A valine on a helix of the target, a YkgJ family cysteine cluster protein, lay amid leucines and phenylalanines from a 72-residue minibinder.

Target sequence: MDKYQELLSMRIGLDEQFEFKCKCCGKCCEHRHDITLTPVDLYKIANYYCRDITDIINRYCIIQNSGQSMIPIVSLKPVGPNESCPFLLKKKCIINKVKPSVCAMFPIGRINLLNDGQGISYVFMNPECGTKGVFQTVRKWLSDMRQLDDNSNVWLEFFADWLNMVTEISNAYKEDKVDEGLFVMSLHELYLNWDLKQDIYEQIKQKREEIPEIKKDIISLVNIYPYLSKNTPTS

Starting binder sequence: MKDKLDMFDQLLKELLRLYERGDYKGFVETYKEFQPVMKELRKEIIKKTGIDDDFGSFFADPNNKYVFQGPR

In silico complex, binder last:
């Protein structure tokens, strides 16, 4: 069963109940290479420390190409022999007030189903930790963690539009230089180009509205760049 | 236009180099030079060709089935 089908099988409705109460054992912060950050997470952590986003990434994060994709992924850098979250100290998250969305939602995940047009859904990840006997709805859990308000889907919807644009262009042209351009632009626009003095959700919404113009810029350059760089006919 | 294409190419290579070295502050600073060059090239292309078009719709990649935000 591939990962997509596995996630579909774990779907849970907002008004369905699940069994979990966190024991604060710290195990969810160990052996982790997959604590991914959104720019909202980076914005909150950067403001919490009064430092630039680039400083936070340099000190606490890894930026990777998502395998064969042109999309950069930012995740927390595992530290020490237990490969722990860099913010774990004595089994406690020292940035709990601004913890990443994936940590705040645990054990619930959020999925945007792109091919089906169904939009945002949730999954229950069946944690190995926590106390039995405590039940709550997904709606109550996410609301208590401030992960189900008017802004909770803003990043995921923007990222879906960005991904569609990048994939469309990459598939249409199939050129390494185009993919390199898409990668550097994605790194800049998805993670590095945010003003810590302005509301992050309004900035994401504005950038989402700019995607059609960004797409035109990329396509114009791709179409003329090879034309102007063409060698004279070989003799 | 050719000197702007050369500058675009040089800036793209430098941005990739900065990323590979983990110099993200340098990346942001260099991108400030890259973005205006890119926009000026678009304006010159439109002026020279009369074409201001995004080539219509492209086929979406069927492997982009979902975006997930959560634990593994």
């Amino acid at each position: 069963m591939d990962k997509y089908q596995e996630l579909l099988s774990m779907r849970i409705g907002l008004d369905e109940q699940f069994e979990f109460k966190c024991k604060c054992c710290g195990k969810c912060c160990e052996h982790r290479h997959d604590i991914t950050l959104t720019p909202v997470d980076l914005y909150k952590i950067a403001n919490y420390y009064c430092r630039d986003i680039t400083d936070i990434i340099n000190r606490y994060c890894i930026i990777q190409n998502s395998g064969q994709s042109m999309i950069p992924i930012v995740s927390l850098k595992p530290v020490g022999p237990n490969e722990s979250c860099p913010f774990l100290l004595k089994k406690k998250c020292i940035i709990n007030k601004v913890k990443p969305s994936v940590c705040a939602m645990f054990p619930i995940g959020r999925i945007n189903l792109l091919n089906d047009g169904q939009g945002i859904s949730y999954v229950f990840m069946n944690p190995e930790c926590g106390t039995k006997g405590v039940f709550q709805t997904v709606r109550k859990w996410l609301s208590d963690m401030r992960q189900l308000d008017d802004n909770s889907n803003v990043w995921l919807e923007f990222f879906a539009d960005w991904l569609n644009m990048v994939t469309e262009i990459s598939n249409a042209y199939k050129e390494d230089k185009v993919d390199e351009g898409l990668f550097v632009m994605s790194l800049h626009e998805l993670y590095l180009n945010w003003d810590l003095k302005q509301d992050i959700y309004e900035q994401i919404k504005q950038k989402r509205e700019e995607i059609p113009e960004i797409k035109k810029d990329i396509i114009s350059l791709v179409n003329i760049y090879p034309y102007l760089s063409k060698n004279t006919p070989t003799s | 236009m050719k000197d702007k294409l050369d500058m675009f190419d040089q800036l793209l290579k430098e941005l990739l180099r900065l990323y590979e070295r983990g110099d993200y502050k340098g990346f942001v600073e260099t991108y400030k030079e890259f973005q205006p060059v890119m926009k000026e090239l678009r304006k010159e292309i439109i002026k020279k060709t009369g074409i201001d078009d995004d080539f219509g719709s492209f086929f979406a990649d069927p492997n982009n089935k979902y975006v997930f935000q959560g634990p593994r």

The structures and binding effects here were a computer model's plausible guesses, and none was measured. The binder's two helices covered that valine, target V184, and its neighbors, while a long loop led to a strand paired with target R110 and N112.

With L5G, the binder was predicted to bind about as before. Its first-helix leucine had rested against target Y225 and L228, whereas glycine only grazed Y225. That packing seemed dispensable, and the starting design remained the running best.

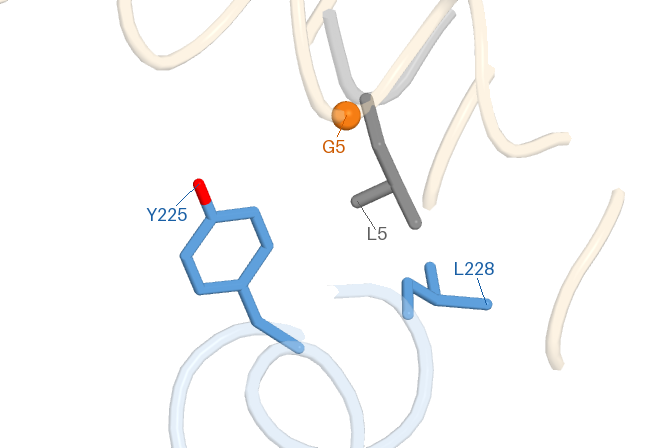
Binder L5G near target Y225 and L228, with the old side chain gray, the new one orange and target residues blue. Here and below, any dashes link polar atoms that lie close in one sampled model; the text follows the consensus of the predictions, so the two can differ.

Next came F58Y, and the prediction was enhanced binding. In the binder's loop, phenylalanine had touched target E168 and A172, with a backbone hydrogen bond to E168. Tyrosine merely brushed E168, so its contacts did not explain the gain, though the position may suit a more polar group. This variant became the running best.

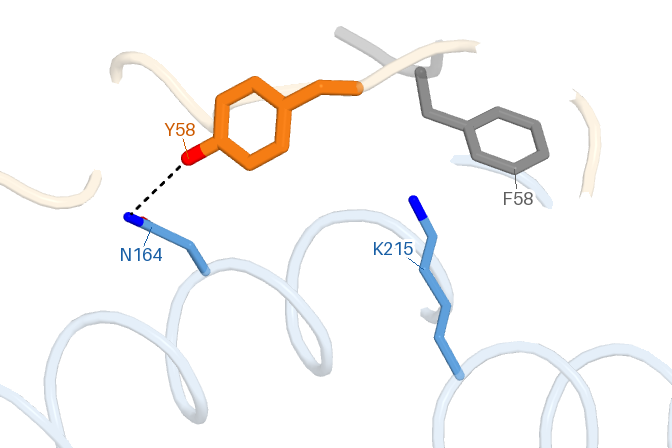
Binder F58Y near target N164 and K215, with the old binder laid onto the new pose.

For the R42H variant, predicted binding deteriorated. The second-helix arginine had formed a salt bridge with target D217 and lain against K216 and S220. Histidine reached only S220, adding a hydrogen bond there. Shorter and mostly uncharged, it probably could not make up for the salt bridge, and R42 stayed.

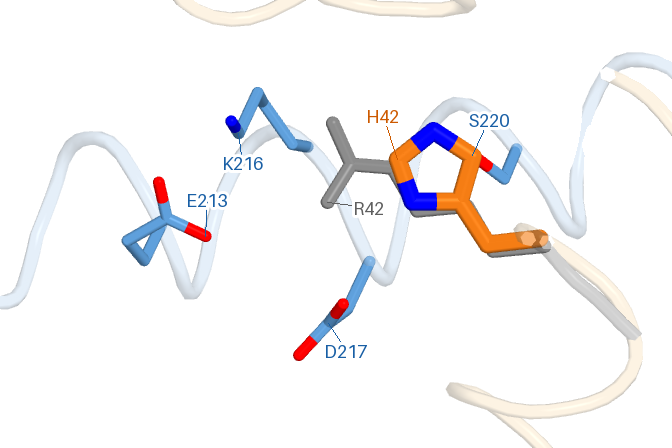
Binder R42H with target E213, K216, D217 and S220.

The combination Y19F, L41Y and R72Q was computed to be strongly unfavorable for binding and was dropped. Binder F19 still met target I63, F183 and L187 but lacked the hydroxyl that had bonded to the I63 backbone. Binder Y41 touched target L221 in addition to I224, and Q72 preserved a backbone hydrogen bond to target D34. The missing hydroxyl or the bulkier Y41 might have mattered, but neither was tested alone.

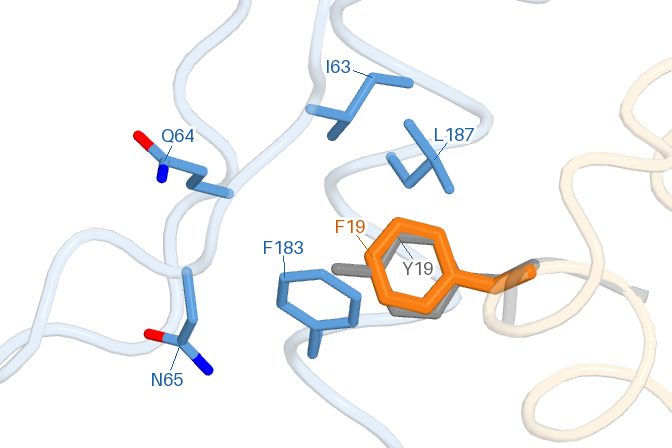
Binder Y19F with target I63, F183 and L187.

With Y58F, N64T and V67I, the binder was expected to bind less avidly, and the running best stood. Binder T64 lost the asparagine's hydrogen bonds to target N164 and T167, although F58 and I67 both widened their hydrophobic contacts. Undoing the helpful F58Y plausibly contributed, while the other mutations' shares remained unknown.

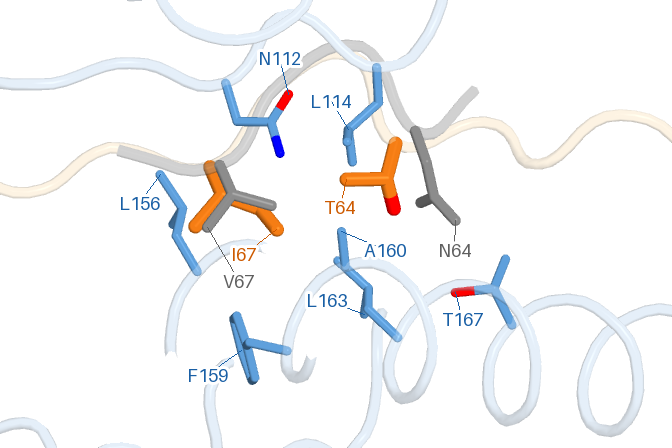
Binder V67I and N64T with target N112, L156, F159, L163 and T167.

When Y58Q, F59Y and Y66D were tried, the predicted call was little change in binding. Binder Q58 lay against target E168, and residue 59 moved from there to target D116. On the binder's strand, D66 exchanged the ring's contacts with target Y4, L7 and I111 for L163 and hydrogen bonds to target S66 and S69. Gains may have offset losses, and none of the mutations was kept.

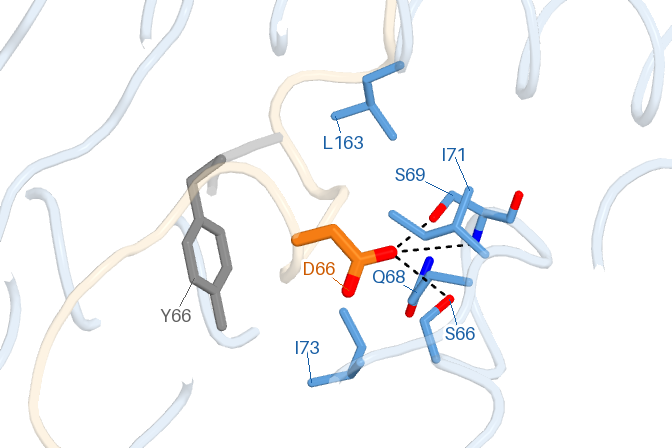
Binder Y66D near target S66, S69 and L163, with the old binder laid onto the new pose.

For the Q69K, P71L and R72N variant, modelled binding persisted roughly unchanged, leaving the running best in place. The pose shifted: binder K69 gave up hydrogen bonds to target S101 and R110 and met target Q68. Binder L71 left target V102, F106 and M125 for L7, and N72 lost the bond to target D34. The contacts did not reveal why this cost so little.

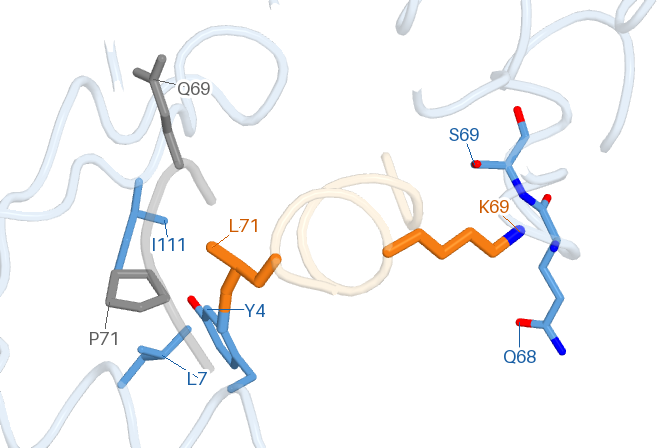
Binder Q69K and P71L near target L7 and Q68, with the old binder laid onto the new pose.

The predicted effect of L12I, L16D and F27I was very unfavorable for binding, and they were discarded. All three original binder residues had touched target V184, and no replacement did. Binder D16 also put a negative charge near target E180, and I27 lost target L187. Both the thinner hydrophobic cover and the repulsion were likely costs.

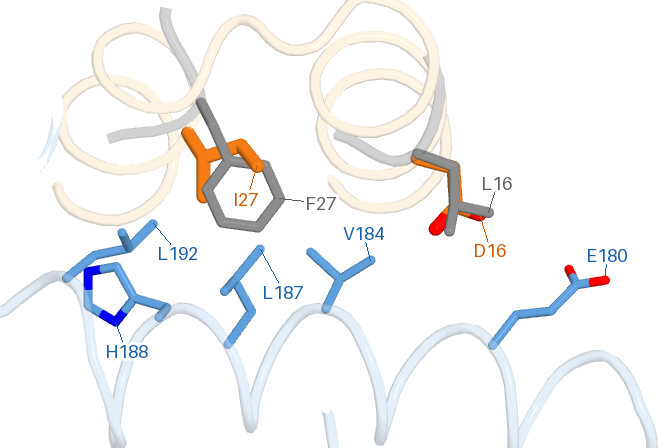
Binder F27I and L16D with target E180, V184, L187, H188 and L192.

With V28N, the binder was predicted to hold the target less tightly. On the second helix, valine's contact with target L192 gave way to a hydrogen bond with H188, and binder Y19 lost target L187. The new bond probably did not repay taking an amide out of water, and V28 was retained.

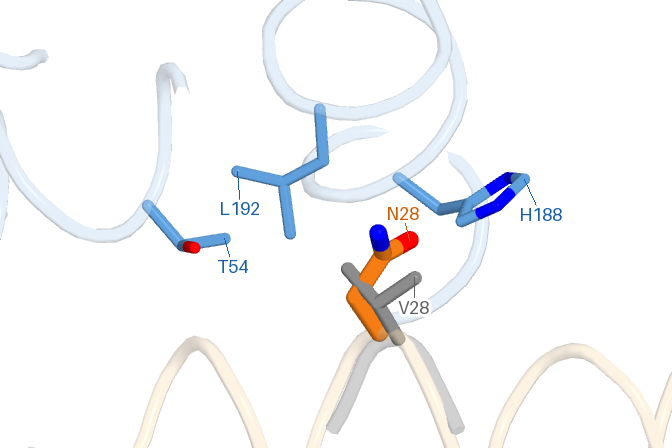
Binder V28N with target T54, H188 and L192.

Then came K2E, L5M and F8L, for which the prediction was enhanced binding. Binder residue 2, previously without a steady partner, now skimmed target Y225, as did residue 5, which left target I224. Binder residue 8 kept target L221 and traded Y225 for S220. Elsewhere, binder L12 gained target K177, and M38 gained a backbone hydrogen bond to target S220. The helices may have settled more comfortably, though no single mutation could be credited. All three joined F58Y in the running best.

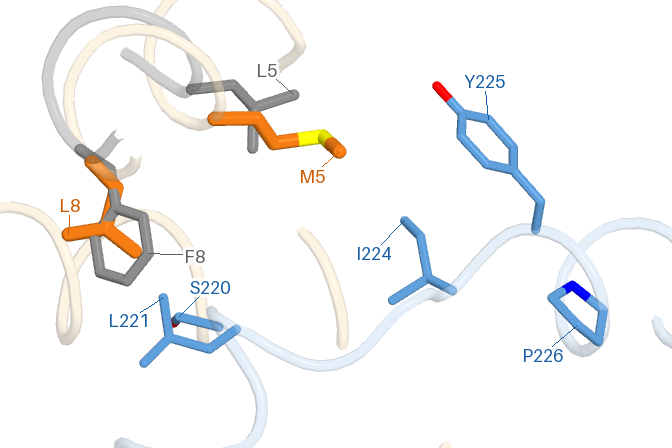
Binder F8L and L5M with target S220, L221, I224 and Y225.

For the L15H, Q35A and P62R variant, computed binding deteriorated sharply, and the set was rejected. Binder H15 still touched target V184, but with a polar ring replacing leucine. Binder A35 lost a faint contact with target E189, and R62 lost proline's backbone hydrogen bond to target N115. Polarity beside the valine was one possible cause.

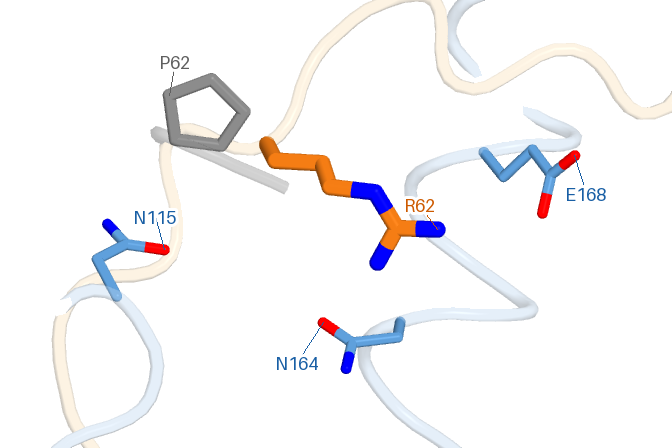
Binder P62R with target N115, N164 and E168.

On its own, G56L had a strongly unfavorable predicted effect on binding and was not kept. The loop glycine had only brushed target E168 and K215, whereas leucine pressed against E168, A172, Y173 and I219. However, binder F34 lost target V184, and L8 lost target S220. Fitting a side chain into this flexible spot may have disturbed the helices, so added local contact was a poor guide.

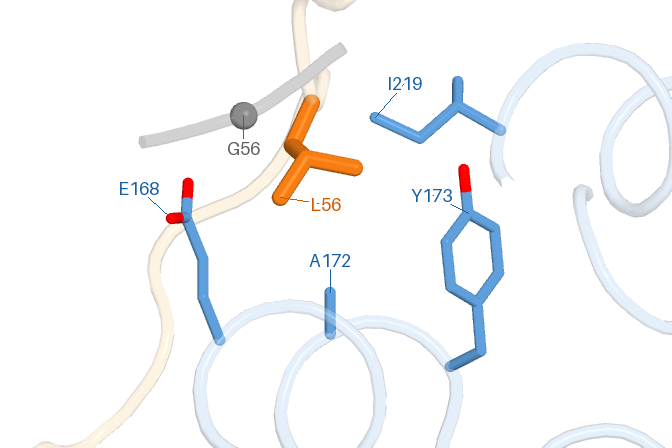
Binder G56L near target E168, A172, Y173 and I219, with the old binder laid onto the new pose.

With R42H, now tried on the newer running best, the binder was expected to bind far less avidly. Here arginine had formed salt bridges to both target E213 and D217. Histidine stayed near K216 and S220 but bridged neither acid, which may explain the larger penalty. R42 again stayed.

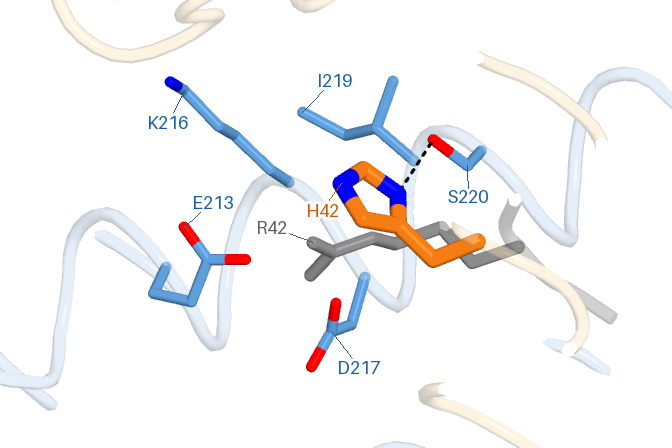
Binder R42H with target E213, K216, D217, I219 and S220.

On trying I51L, N64S and Q69R, the predicted call was reduced binding, so none was adopted. The pose shifted, and no new residue found a steady partner. Gone were binder I51's contact with target Y227, N64's hydrogen bonds to target N164 and T167, and Q69's to target S101 and R110. Their separate costs could not be resolved.

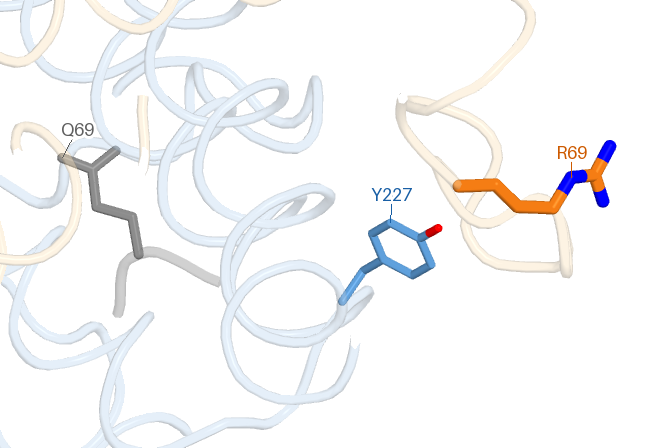
Binder Q69R and target Y227, with the old binder laid onto the new pose.

For the G50H, D53I and S57P variant, predicted binding fell steeply, and the running best held. Binder residue 50 still lacked a steady contact, I53 lost the aspartate's contact with target K216, and P57 met target I219 where serine had grazed K215. Removing a glycine and adding a proline may have restricted the loop's shape.

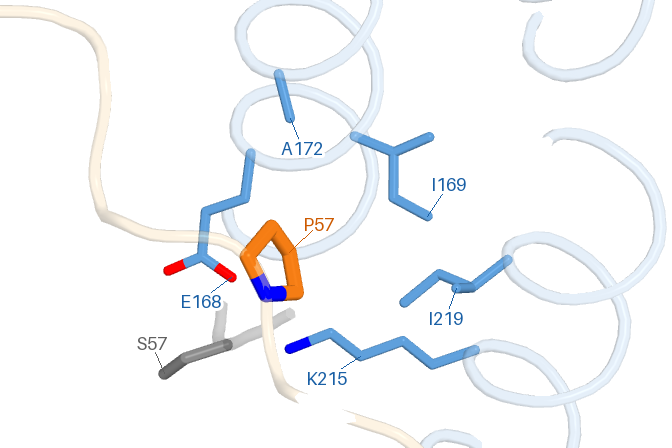
Binder S57P near target E168, K215 and I219, with the old binder laid onto the new pose.

The overall best design carried K2E, L5M, F8L and F58Y. It was predicted to bind far better than the start, with a confidently modelled interface.

Final binder sequence: MEDKMDMLDQLLKELLRLYERGDYKGFVETYKEFQPVMKELRKEIIKKTGIDDDFGSYFADPNNKYVFQGPR

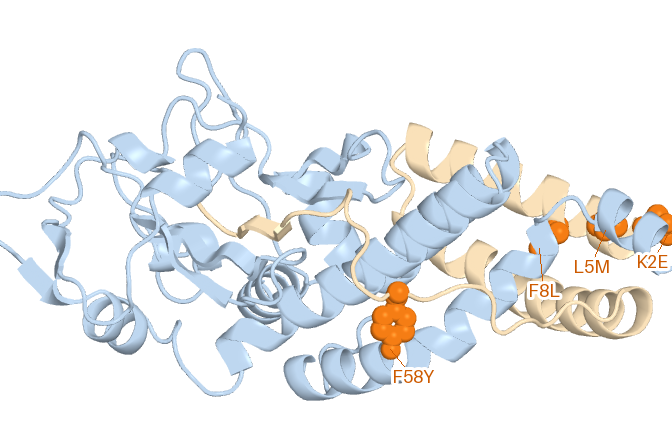
The final complex, with the target pale blue, the binder pale orange and side chains differing from the start as orange spheres.

The predictions favored hydrophobic cover over target V184, L187 and L192, supplied by binder L12, L15, L16, F27, V28 and F34, with Y19 also bonding to the target I63 backbone. They favored a long, positive side chain at binder 42, facing target E213 and D217, along with tyrosine over phenylalanine at 58 and the E2, M5 and L8 combination. Binder N64 and the strand at 66 to 69 supplied further hydrogen bonds and packing, although some changes at 66 and 69 were tolerated.

The clearest things to avoid in the binder, each tested alone, were asparagine at 28, histidine at 42 and leucine in place of G56. Less certainly, the combined mutations argued against polar or charged groups beside target V184 and against stiffening the binder's loop.